Biochemist: The target is bacterial aspartate 1-decarboxylase: MLRNFLRSKIHGAVVTEANTAYVGSLAIDEDLMDLAGIQENEVVHIANVSNGERLTTYAIRAPRGSRVICANGAAAHRVSVGDKIIIFVFGWYDEREAAQHHPALVFVDRENKATHRPLREDHAQTAEEIATAEELIFLS

The starting nanobody, numbered sequentially along its chain, is: DVQLQESGGGLVQAGGSLRLSCAASGSLSSFYLIGWWRQAPGKEREFVARISLSGKTFLADSVKGRFTISIDSAENTLALQMNRLKPEDTAVYYCFAQSNNEYWGQGTQVTVSS

A model of the two together, with the target as the first chain:
């Protein structure tokens, strides 16, 4: 039986452009796609931290090192330039794969540059402590 | 059918300045991503600078404070002003534009001598 699990996320990405006139997609700097294991045309889910909106679209490559996060087409109605978002991808795993599964967590700074992980992780003991540690990373 | 043409490259002493231009055959406002990339011999092409349609600029860390990117809407050109040039800035500089397709210029050589 296949079950749907978080495969990876890009946390804290800042929207750099939003274009309603283009074909719907989310353009993502190829460096970030590589770190998150996201391929071109994969379905991605977006949670907009700045306004609470959620949407589903597909990823396209932006040039490596550009630090682009660009919402195109219909996706551009749910974001504004400067918004902070979380980009999720999910995968289907059998029981053996799920038992071995560790999601890729990619955290970025205000310029969409990947940052080191973990930050103070060895003090997190519970879900509440983990959520608090994530808030401190997000704020830093 | 979009063509990009770079100009303004050349040889310059360290500490000098150059201004690159990119002329486009179509309106630059039709692209969601426009900017400059560069490639040094034996290295991968790397990001230098981009400018959004709203005029917001983004520069690579290695060039912040030294390079400025701008658009001249009247002449439909993209410019890169390069100040305080260093030998490590030596590369072929490419103009880039993207909409549904990627478009690259032919490149212009910049050589910074010590």
């Amino acid at each position: 039986m296949l079950r749907n699990f978080l495969r990876s996320k890009i946390h804290g990405a800042v929207v750099t452009e939003a274009n309603t006139a283009y074909v719907g997609s989310l353009a993502i700097d190829e460096d970030l796609m590589d770190l998150a294991g996201i391929q071109e045309n994969e379905v991605v889910h977006i949670a907009n931290v700045s306004n609470g909106e959620r949407l589903t679209t597909y990823a396209i490559r932006a040039p490596r090192g550009s630090r682009v996060i660009c919402a195109n087409g219909a996706a551009a109605h749910r974001v504004s330039v400067g918004d902070k978002i979380i980009i999720f991808v999910f995968g289907w795993y059998d029981e053996r794969e799920a038992a071995q599964h560790h999601p890729a967590l990619v955290f970025v700074d205000r310029e969409n540059k990947a940052t080191h992980r973990p930050l103070r992780e060895d003090h997190a003991q519970t879900a509440e402590e983990i959520a608090t540690a994530e808030e401190l990373i997000f704020l830093s | 059918d979009v063509q990009l043409q770079e100009s303004g490259g050349g040889l310059v002493q360290a500490g000098g300045s150059l201004r690159l231009s990119c002329a486009a055959s179509g309106s630059l406002s039709s692209f969601y991503l426009i900017g400059w990339w560069r490639q040094a011999p034996g290295k991968e092409r790397e990001f230098v600078a981009r400018i959004s349609l709203s005029g917001k600029t983004f520069l690579a860390d290695s060039v912040k404070g030294r390079f400025t990117i701008s658009i001249d809407s009247a002449e439909n050109t993209l410019a890169l002003q390069m100040n305080r040039l260093k030998p490590e800035d030596t590369a072929v500089y490419y103009c880039f534009a993207q909409s549904n397709n990627e478009y690259w210029g032919q490149g212009t050589q910049v050589t910074v001598s010590s």

Structural biologist: Every structure and binding outcome here comes from prediction rather than measurement.

Biochemist: What does Tyr32→Trp do in the nanobody's CDR1?

Structural biologist: It scores above the starting design and becomes the current lead. Tyrosine lies against target Asn19, Tyr22, Ala27 and Cys70, with a backbone hydrogen bond to Tyr22. Tryptophan gives up that bond and the Asn19 contact, keeps the rest and reaches Val68. Its broader ring probably covers this largely nonpolar patch better.

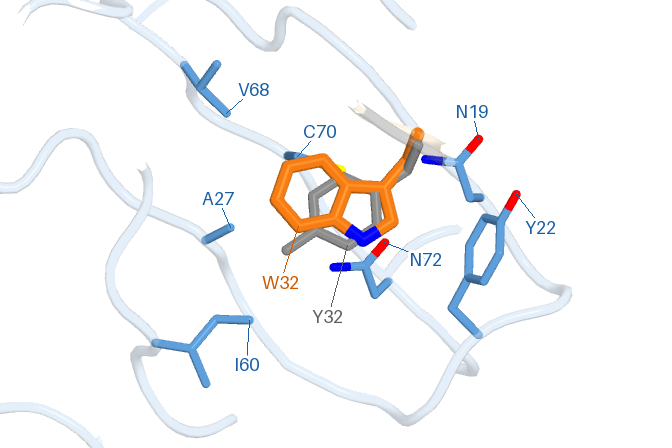
Tyr32→Trp, with the old side chain gray, the new one orange and target residues blue, including Tyr22, Ala27, Val68 and Cys70. Throughout, dashed lines are the polar contacts of just the one model drawn; the text goes by what most predictions agree on, which may be fewer bonds.

Biochemist: And Asn100→Trp, in CDR3?

Structural biologist: That scores below the current lead, so asparagine stays. It donates a hydrogen bond to the backbone of target Val23, whereas tryptophan only rests against that residue. Nonpolar bulk seems a poor exchange for the bond.

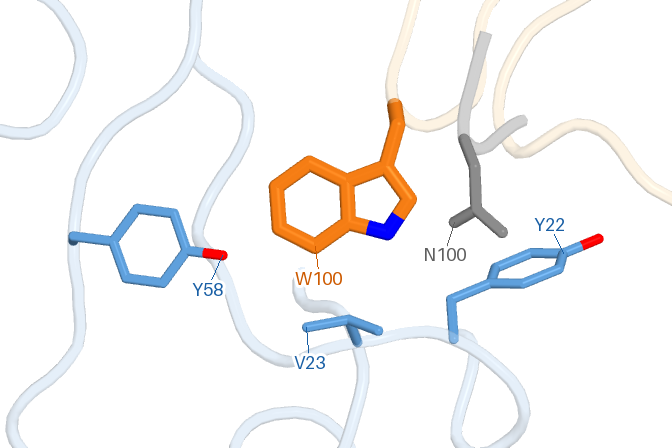
Asn100→Trp beside target Tyr22, Val23 and Tyr58.

Biochemist: How does Phe58→Leu fare in CDR2?

Structural biologist: It comes out about level with the current lead and is not kept. Either side chain sits against target Arg67 and Glu111, so leucine appears an adequate substitute for the ring. Elsewhere, binder Arg50 loses contact with target Val68, and binder Asp61 loses its salt bridge to target Arg67, at no evident net cost.

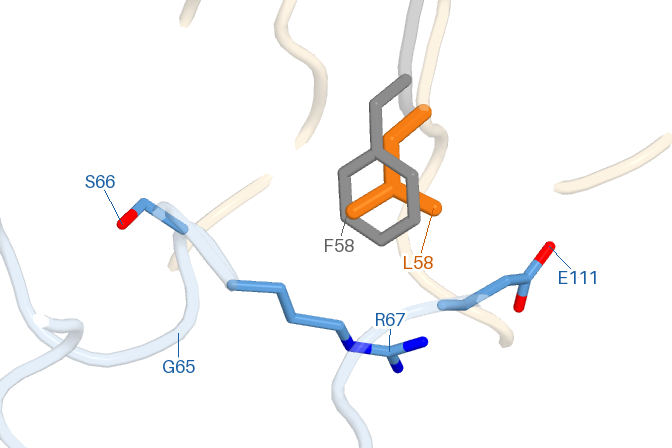
Phe58→Leu with target Gly65, Ser66, Arg67 and Glu111.

Biochemist: What about Phe96→Leu, at the base of CDR3?

Structural biologist: The variant scores much the same as the current lead, which stands. Phenylalanine lies against target Pro63, while leucine only grazes it. Binder Leu33 and Trp37 also meet that proline in the starting model, which may make the loss tolerable.

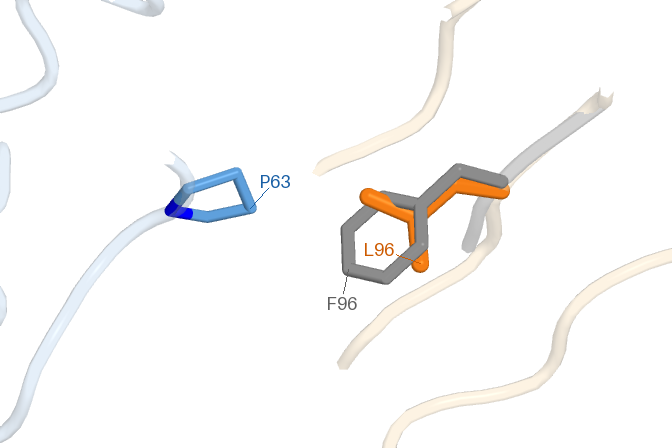
Phe96→Leu next to target Pro63.

Biochemist: What happens with Ser99→Gly in CDR3?

Structural biologist: It scores above the current lead and is carried forward. Serine presses against target Tyr22, and glycine hardly reaches it, so added contact is not the explanation. Removing the side chain may relieve crowding or let the loop bend more comfortably.

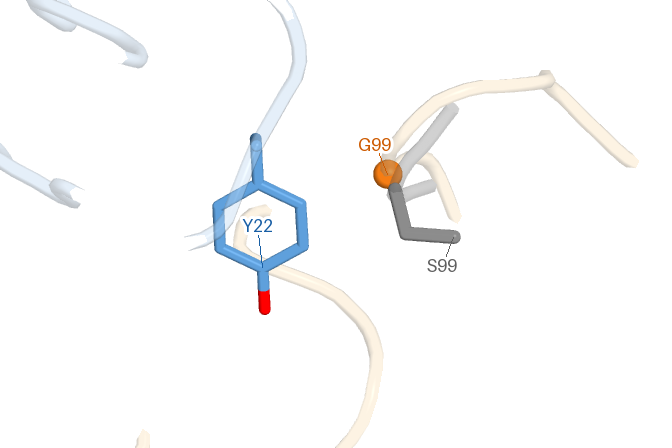
Ser99→Gly near target Tyr22.

Biochemist: And Phe31→Val, in CDR1?

Structural biologist: This falls below the current lead and is dropped. Phenylalanine only brushes target Tyr22, and valine makes no lasting contact. Binder Trp32 also loses a contact it has with target Asn72, and binder Asn100 loses its hydrogen bond to the backbone of target Val23. Phe31 may help position the surrounding loops.

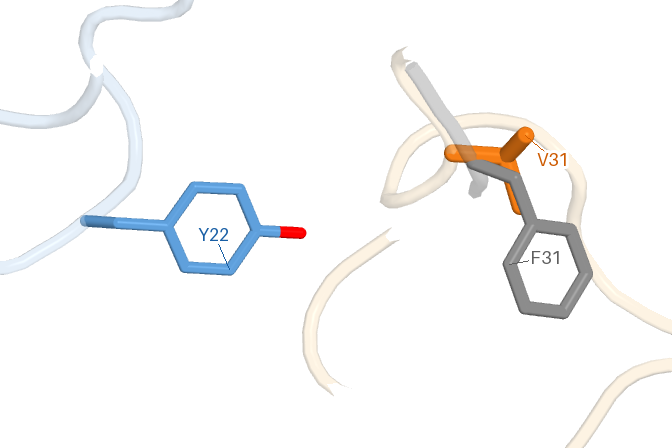
Phe31→Val near target Tyr22.

Biochemist: What comes of Ser52→Gln in CDR2?

Structural biologist: It scores below the current lead, so serine remains. Serine only skims target Glu17, whereas glutamine lies against it and hydrogen-bonds to both Glu17 and the backbone of Thr16. Those gains do not explain the outcome, though a longer side chain may be awkward to accommodate here.

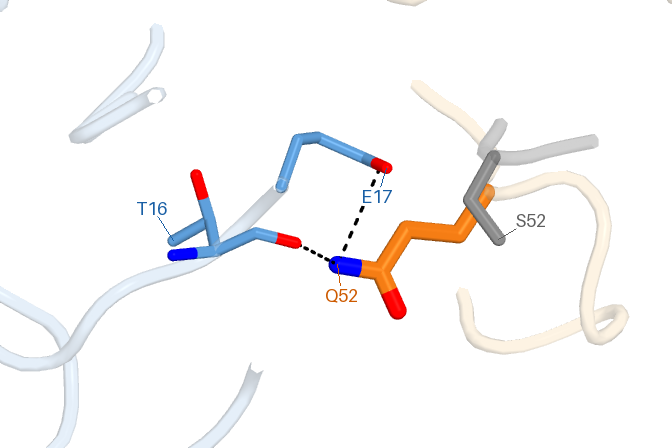
Ser52→Gln beside target Thr16 and Glu17.

Biochemist: How does Phe31→Trp compare?

Structural biologist: It lands below the current lead and is set aside. Phenylalanine's faint contact with target Tyr22 gives way to a backbone hydrogen bond, which hardly accounts for a decline. Since smaller valine and larger tryptophan both do worse, phenylalanine's particular shape may suit the loop.

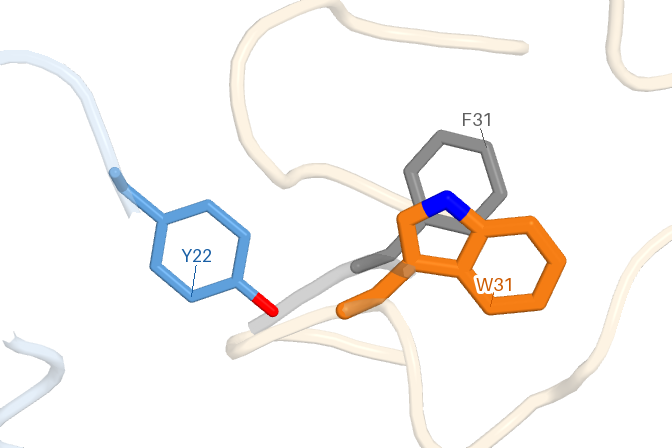
Phe31→Trp alongside target Tyr22.

Biochemist: What about Ile34→Leu/Leu53→Lys/Gln98→Met/Asn100→Asp, spread across the three CDRs?

Structural biologist: Together they score above the current lead, and all four are carried forward. Position 34 has no stable target contact either way. Lys53 hydrogen-bonds to target Tyr22, where leucine made no lasting contact. Met98 gives up glutamine's hydrogen bond to the backbone of target Arg61 and lightly touches Ile60, Arg61 and Pro63.

Asp100 keeps asparagine's contact and backbone hydrogen bond with target Val23, and also leans on Tyr22. Meanwhile, the unchanged binder Ser52 gains a hydrogen bond to target Glu17. The new polar contacts plausibly help, but no single edit can take the credit.

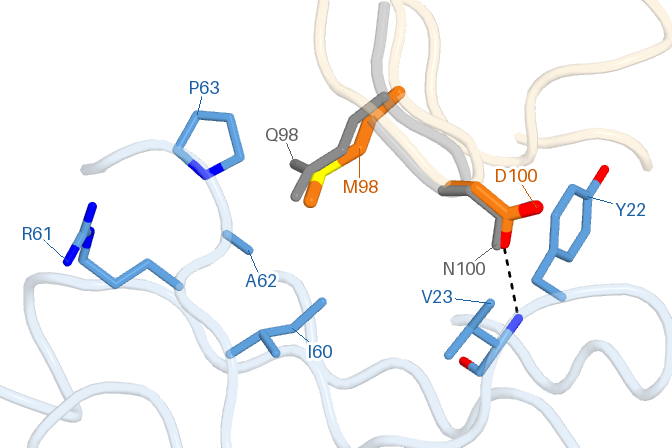
Asn100→Asp and Gln98→Met with target Tyr22, Val23, Ile60, Arg61 and Pro63.

Biochemist: What does Ser52→Leu do in CDR2?

Structural biologist: It scores far below the current lead and is discarded. Serine's hydroxyl bonds to target Glu17, but with leucine the complex cannot be modelled with confidence. A greasy side chain cannot hydrogen-bond to a carboxylate. Since glutamine does bond there and still fares worse, the position probably needs to be small as well as polar.

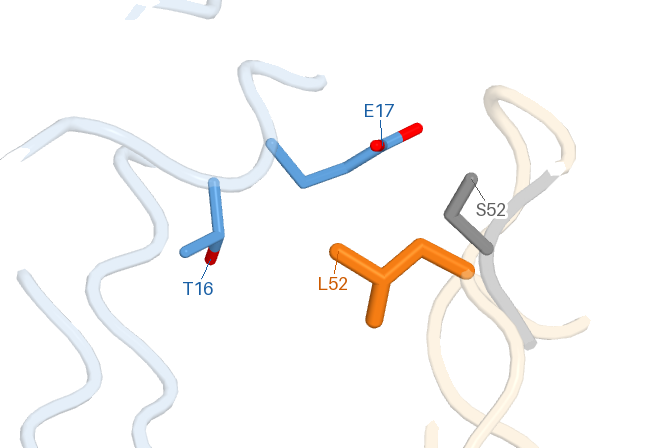
Ser52→Leu near target Thr16 and Glu17.

Biochemist: And Phe58→Leu on this newer background?

Structural biologist: Again it is roughly even with the current lead, and phenylalanine stays. The ring contacts target Arg67 and Glu111, while leucine now keeps only Arg67. That suggests the Glu111 contact from this position matters little.

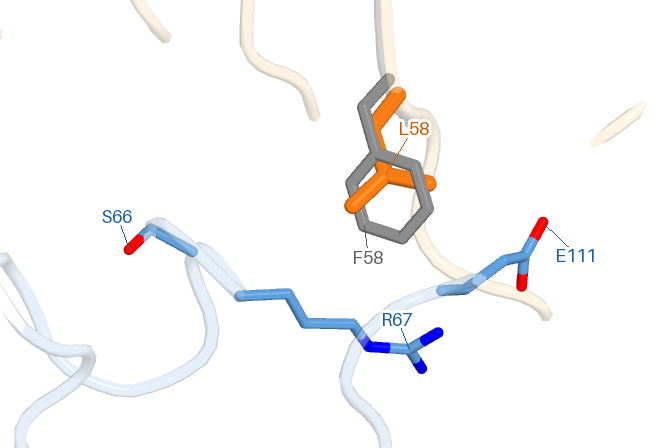
Phe58→Leu with target Ser66, Arg67 and Glu111.

Biochemist: What about Phe58→Ile?

Structural biologist: That variant scores below the current lead and is not kept. Isoleucine loses target Glu111 and scarcely reaches Arg67. Branching close to the backbone, it may be unable to lie along the arginine as phenylalanine and leucine do.

Other contacts shift too. Binder Lys53 gains a backbone hydrogen bond to target Glu17, and binder Asp61 a salt bridge to target Lys113. However, binder Lys64 comes near the like-charged target Arg67, and binder Trp32 loses target Asn72.

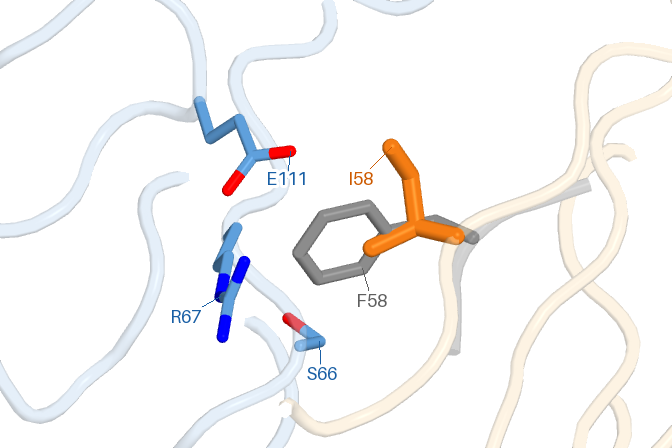
Phe58→Ile with target Ser66, Arg67 and Glu111.

Biochemist: How does Glu102→Gln fare in CDR3?

Structural biologist: It scores above the current lead and takes its place. Glutamate has no lasting target contact, whereas glutamine hydrogen-bonds to the backbone of target Arg61. Binder Met98 also settles against target Ile60. The likely reason for the gain is that an amide can donate a hydrogen bond to a backbone carbonyl, which a charged carboxylate cannot.

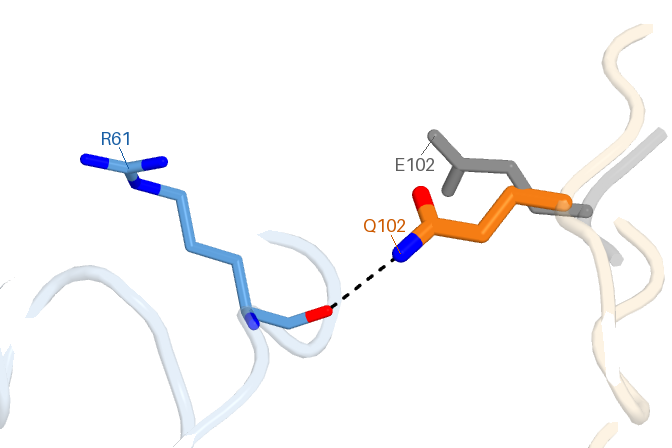
Glu102→Gln beside target Arg61.

Biochemist: And Ser30→Asp, in CDR1?

Structural biologist: It scores on a par with the current lead, so serine is retained. Both residues make a backbone hydrogen bond to target Tyr22. That bond uses the binder's main chain, which probably explains why the added charge makes little difference.

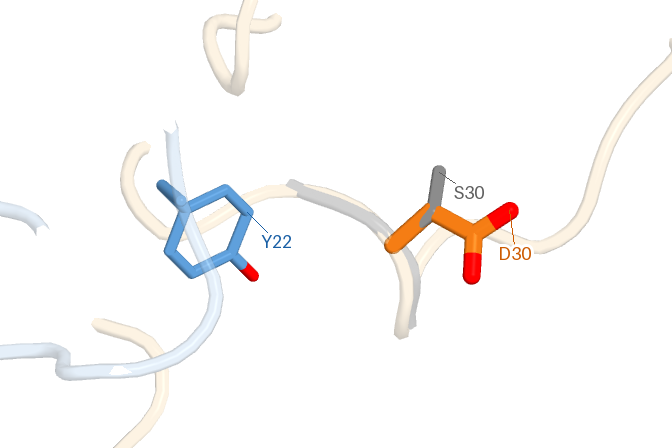
Ser30→Asp near target Tyr22.

Biochemist: What happens with Arg50→Leu in CDR2?

Structural biologist: The variant drops far below the current lead and is rejected. Arginine hydrogen-bonds to the backbone of target Ser66 and lies against Ser66 and Val68. With leucine, no reliable binding arrangement emerges. It lacks both the reach and the hydrogen-bond donors, so arginine appears to be an anchor on this target loop.

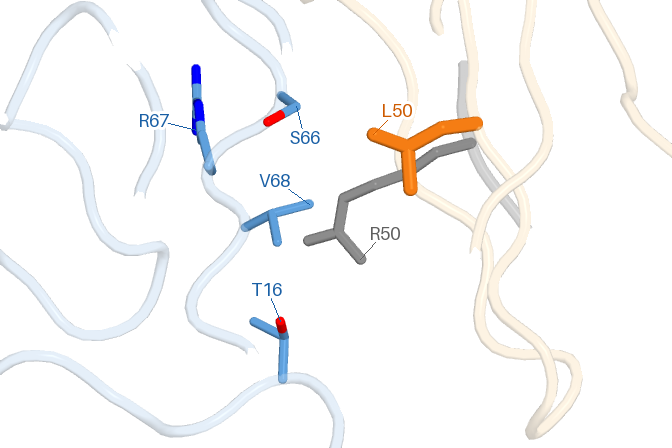
Arg50→Leu with target Thr16, Ser66, Arg67 and Val68.

Biochemist: What about Ser30→Arg/Ser54→Leu/Met98→Phe/Gly99→Lys, across the three CDRs?

Structural biologist: This set scores far below the current lead, and none of it is kept. Beforehand, binder Ser30 makes its backbone bond to target Tyr22, and binder Met98 rests on target Ile60. Binder Ser54 and Gly99 just brush target Glu17 and Tyr22, respectively. Afterwards, the placement is too uncertain to assign contacts. Every edit adds bulk, so crowding is plausible, but none can be singled out.

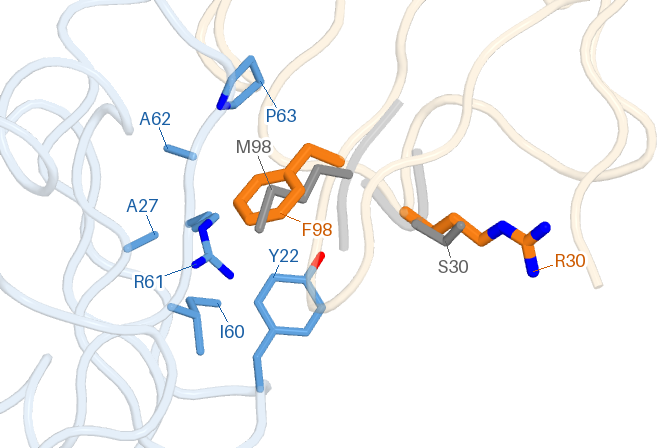
Met98→Phe and Ser30→Arg with target Tyr22, Ala27, Ile60, Arg61 and Pro63.

Biochemist: How does Ser30→Asn do?

Structural biologist: It scores about level with the current lead, which is unchanged. Asparagine preserves serine's backbone hydrogen bond to target Tyr22, as aspartate does. Small polar residues seem interchangeable here.

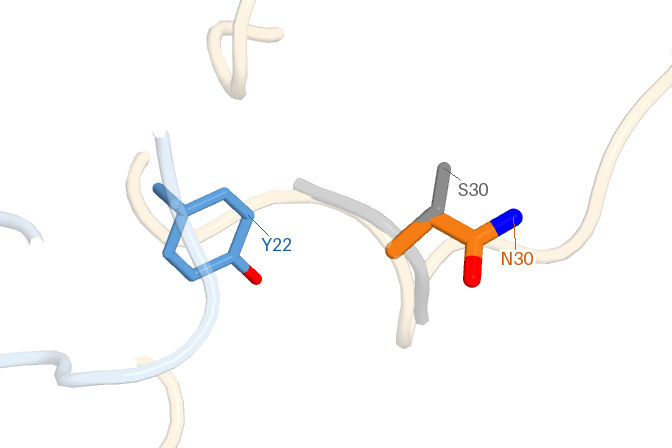
Ser30→Asn near target Tyr22.

Biochemist: Which design is best overall?

Structural biologist: The one carrying Tyr32→Trp/Ile34→Leu/Leu53→Lys/Gln98→Met/Ser99→Gly/Asn100→Asp/Glu102→Gln. It scores far above the starting design, and its interface is predicted with confidence.

Its sequence is: DVQLQESGGGLVQAGGSLRLSCAASGSLSSFWLLGWWRQAPGKEREFVARISKSGKTFLADSVKGRFTISIDSAENTLALQMNRLKPEDTAVYYCFAMGDNQYWGQGTQVTVSS

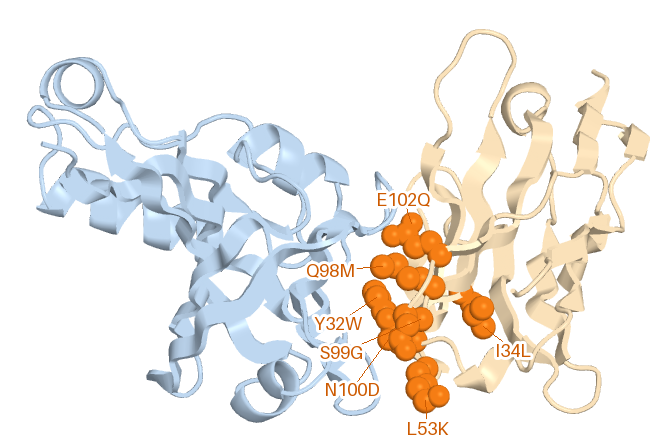
The whole final complex, with the target pale blue, the binder pale orange and side chains that differ from the start as orange spheres.

Biochemist: So what does this target want from a binder?

Structural biologist: The predictions favor a broad aromatic at binder position 32, where tryptophan ends up covering target Asn19, Tyr22, Ala27, Val68, Cys70 and Asn72. Binder Leu33, Trp37, Phe96 and Trp104 gather around target Pro63, while binder Phe47 meets target Gly65 and Ser66. Phenylalanine or leucine at binder position 58 suits target Arg67.

They also favor well-placed polar groups on the binder: Arg50 for the backbone of target Ser66, a small Ser52 for target Glu17, Asp100 or Asn100 for the backbone of target Val23, and Gln102 for that of target Arg61. Binder Lys53 bonds to target Tyr22 and binder Lys64 pairs with target Glu111, though neither is tested alone. Phenylalanine is preferred at binder position 31 and glycine at 99, while 30 tolerates small polar residues.

The models argue most strongly against leucine at binder positions 50 and 52, and against enlarging 30, 54, 98 and 99 together. They also disfavor glutamine at 52, isoleucine at 58, tryptophan at 100, and valine or tryptophan at 31. Extra contacts alone do not ensure better predicted binding, and the side chain's size and shape appear to matter as well.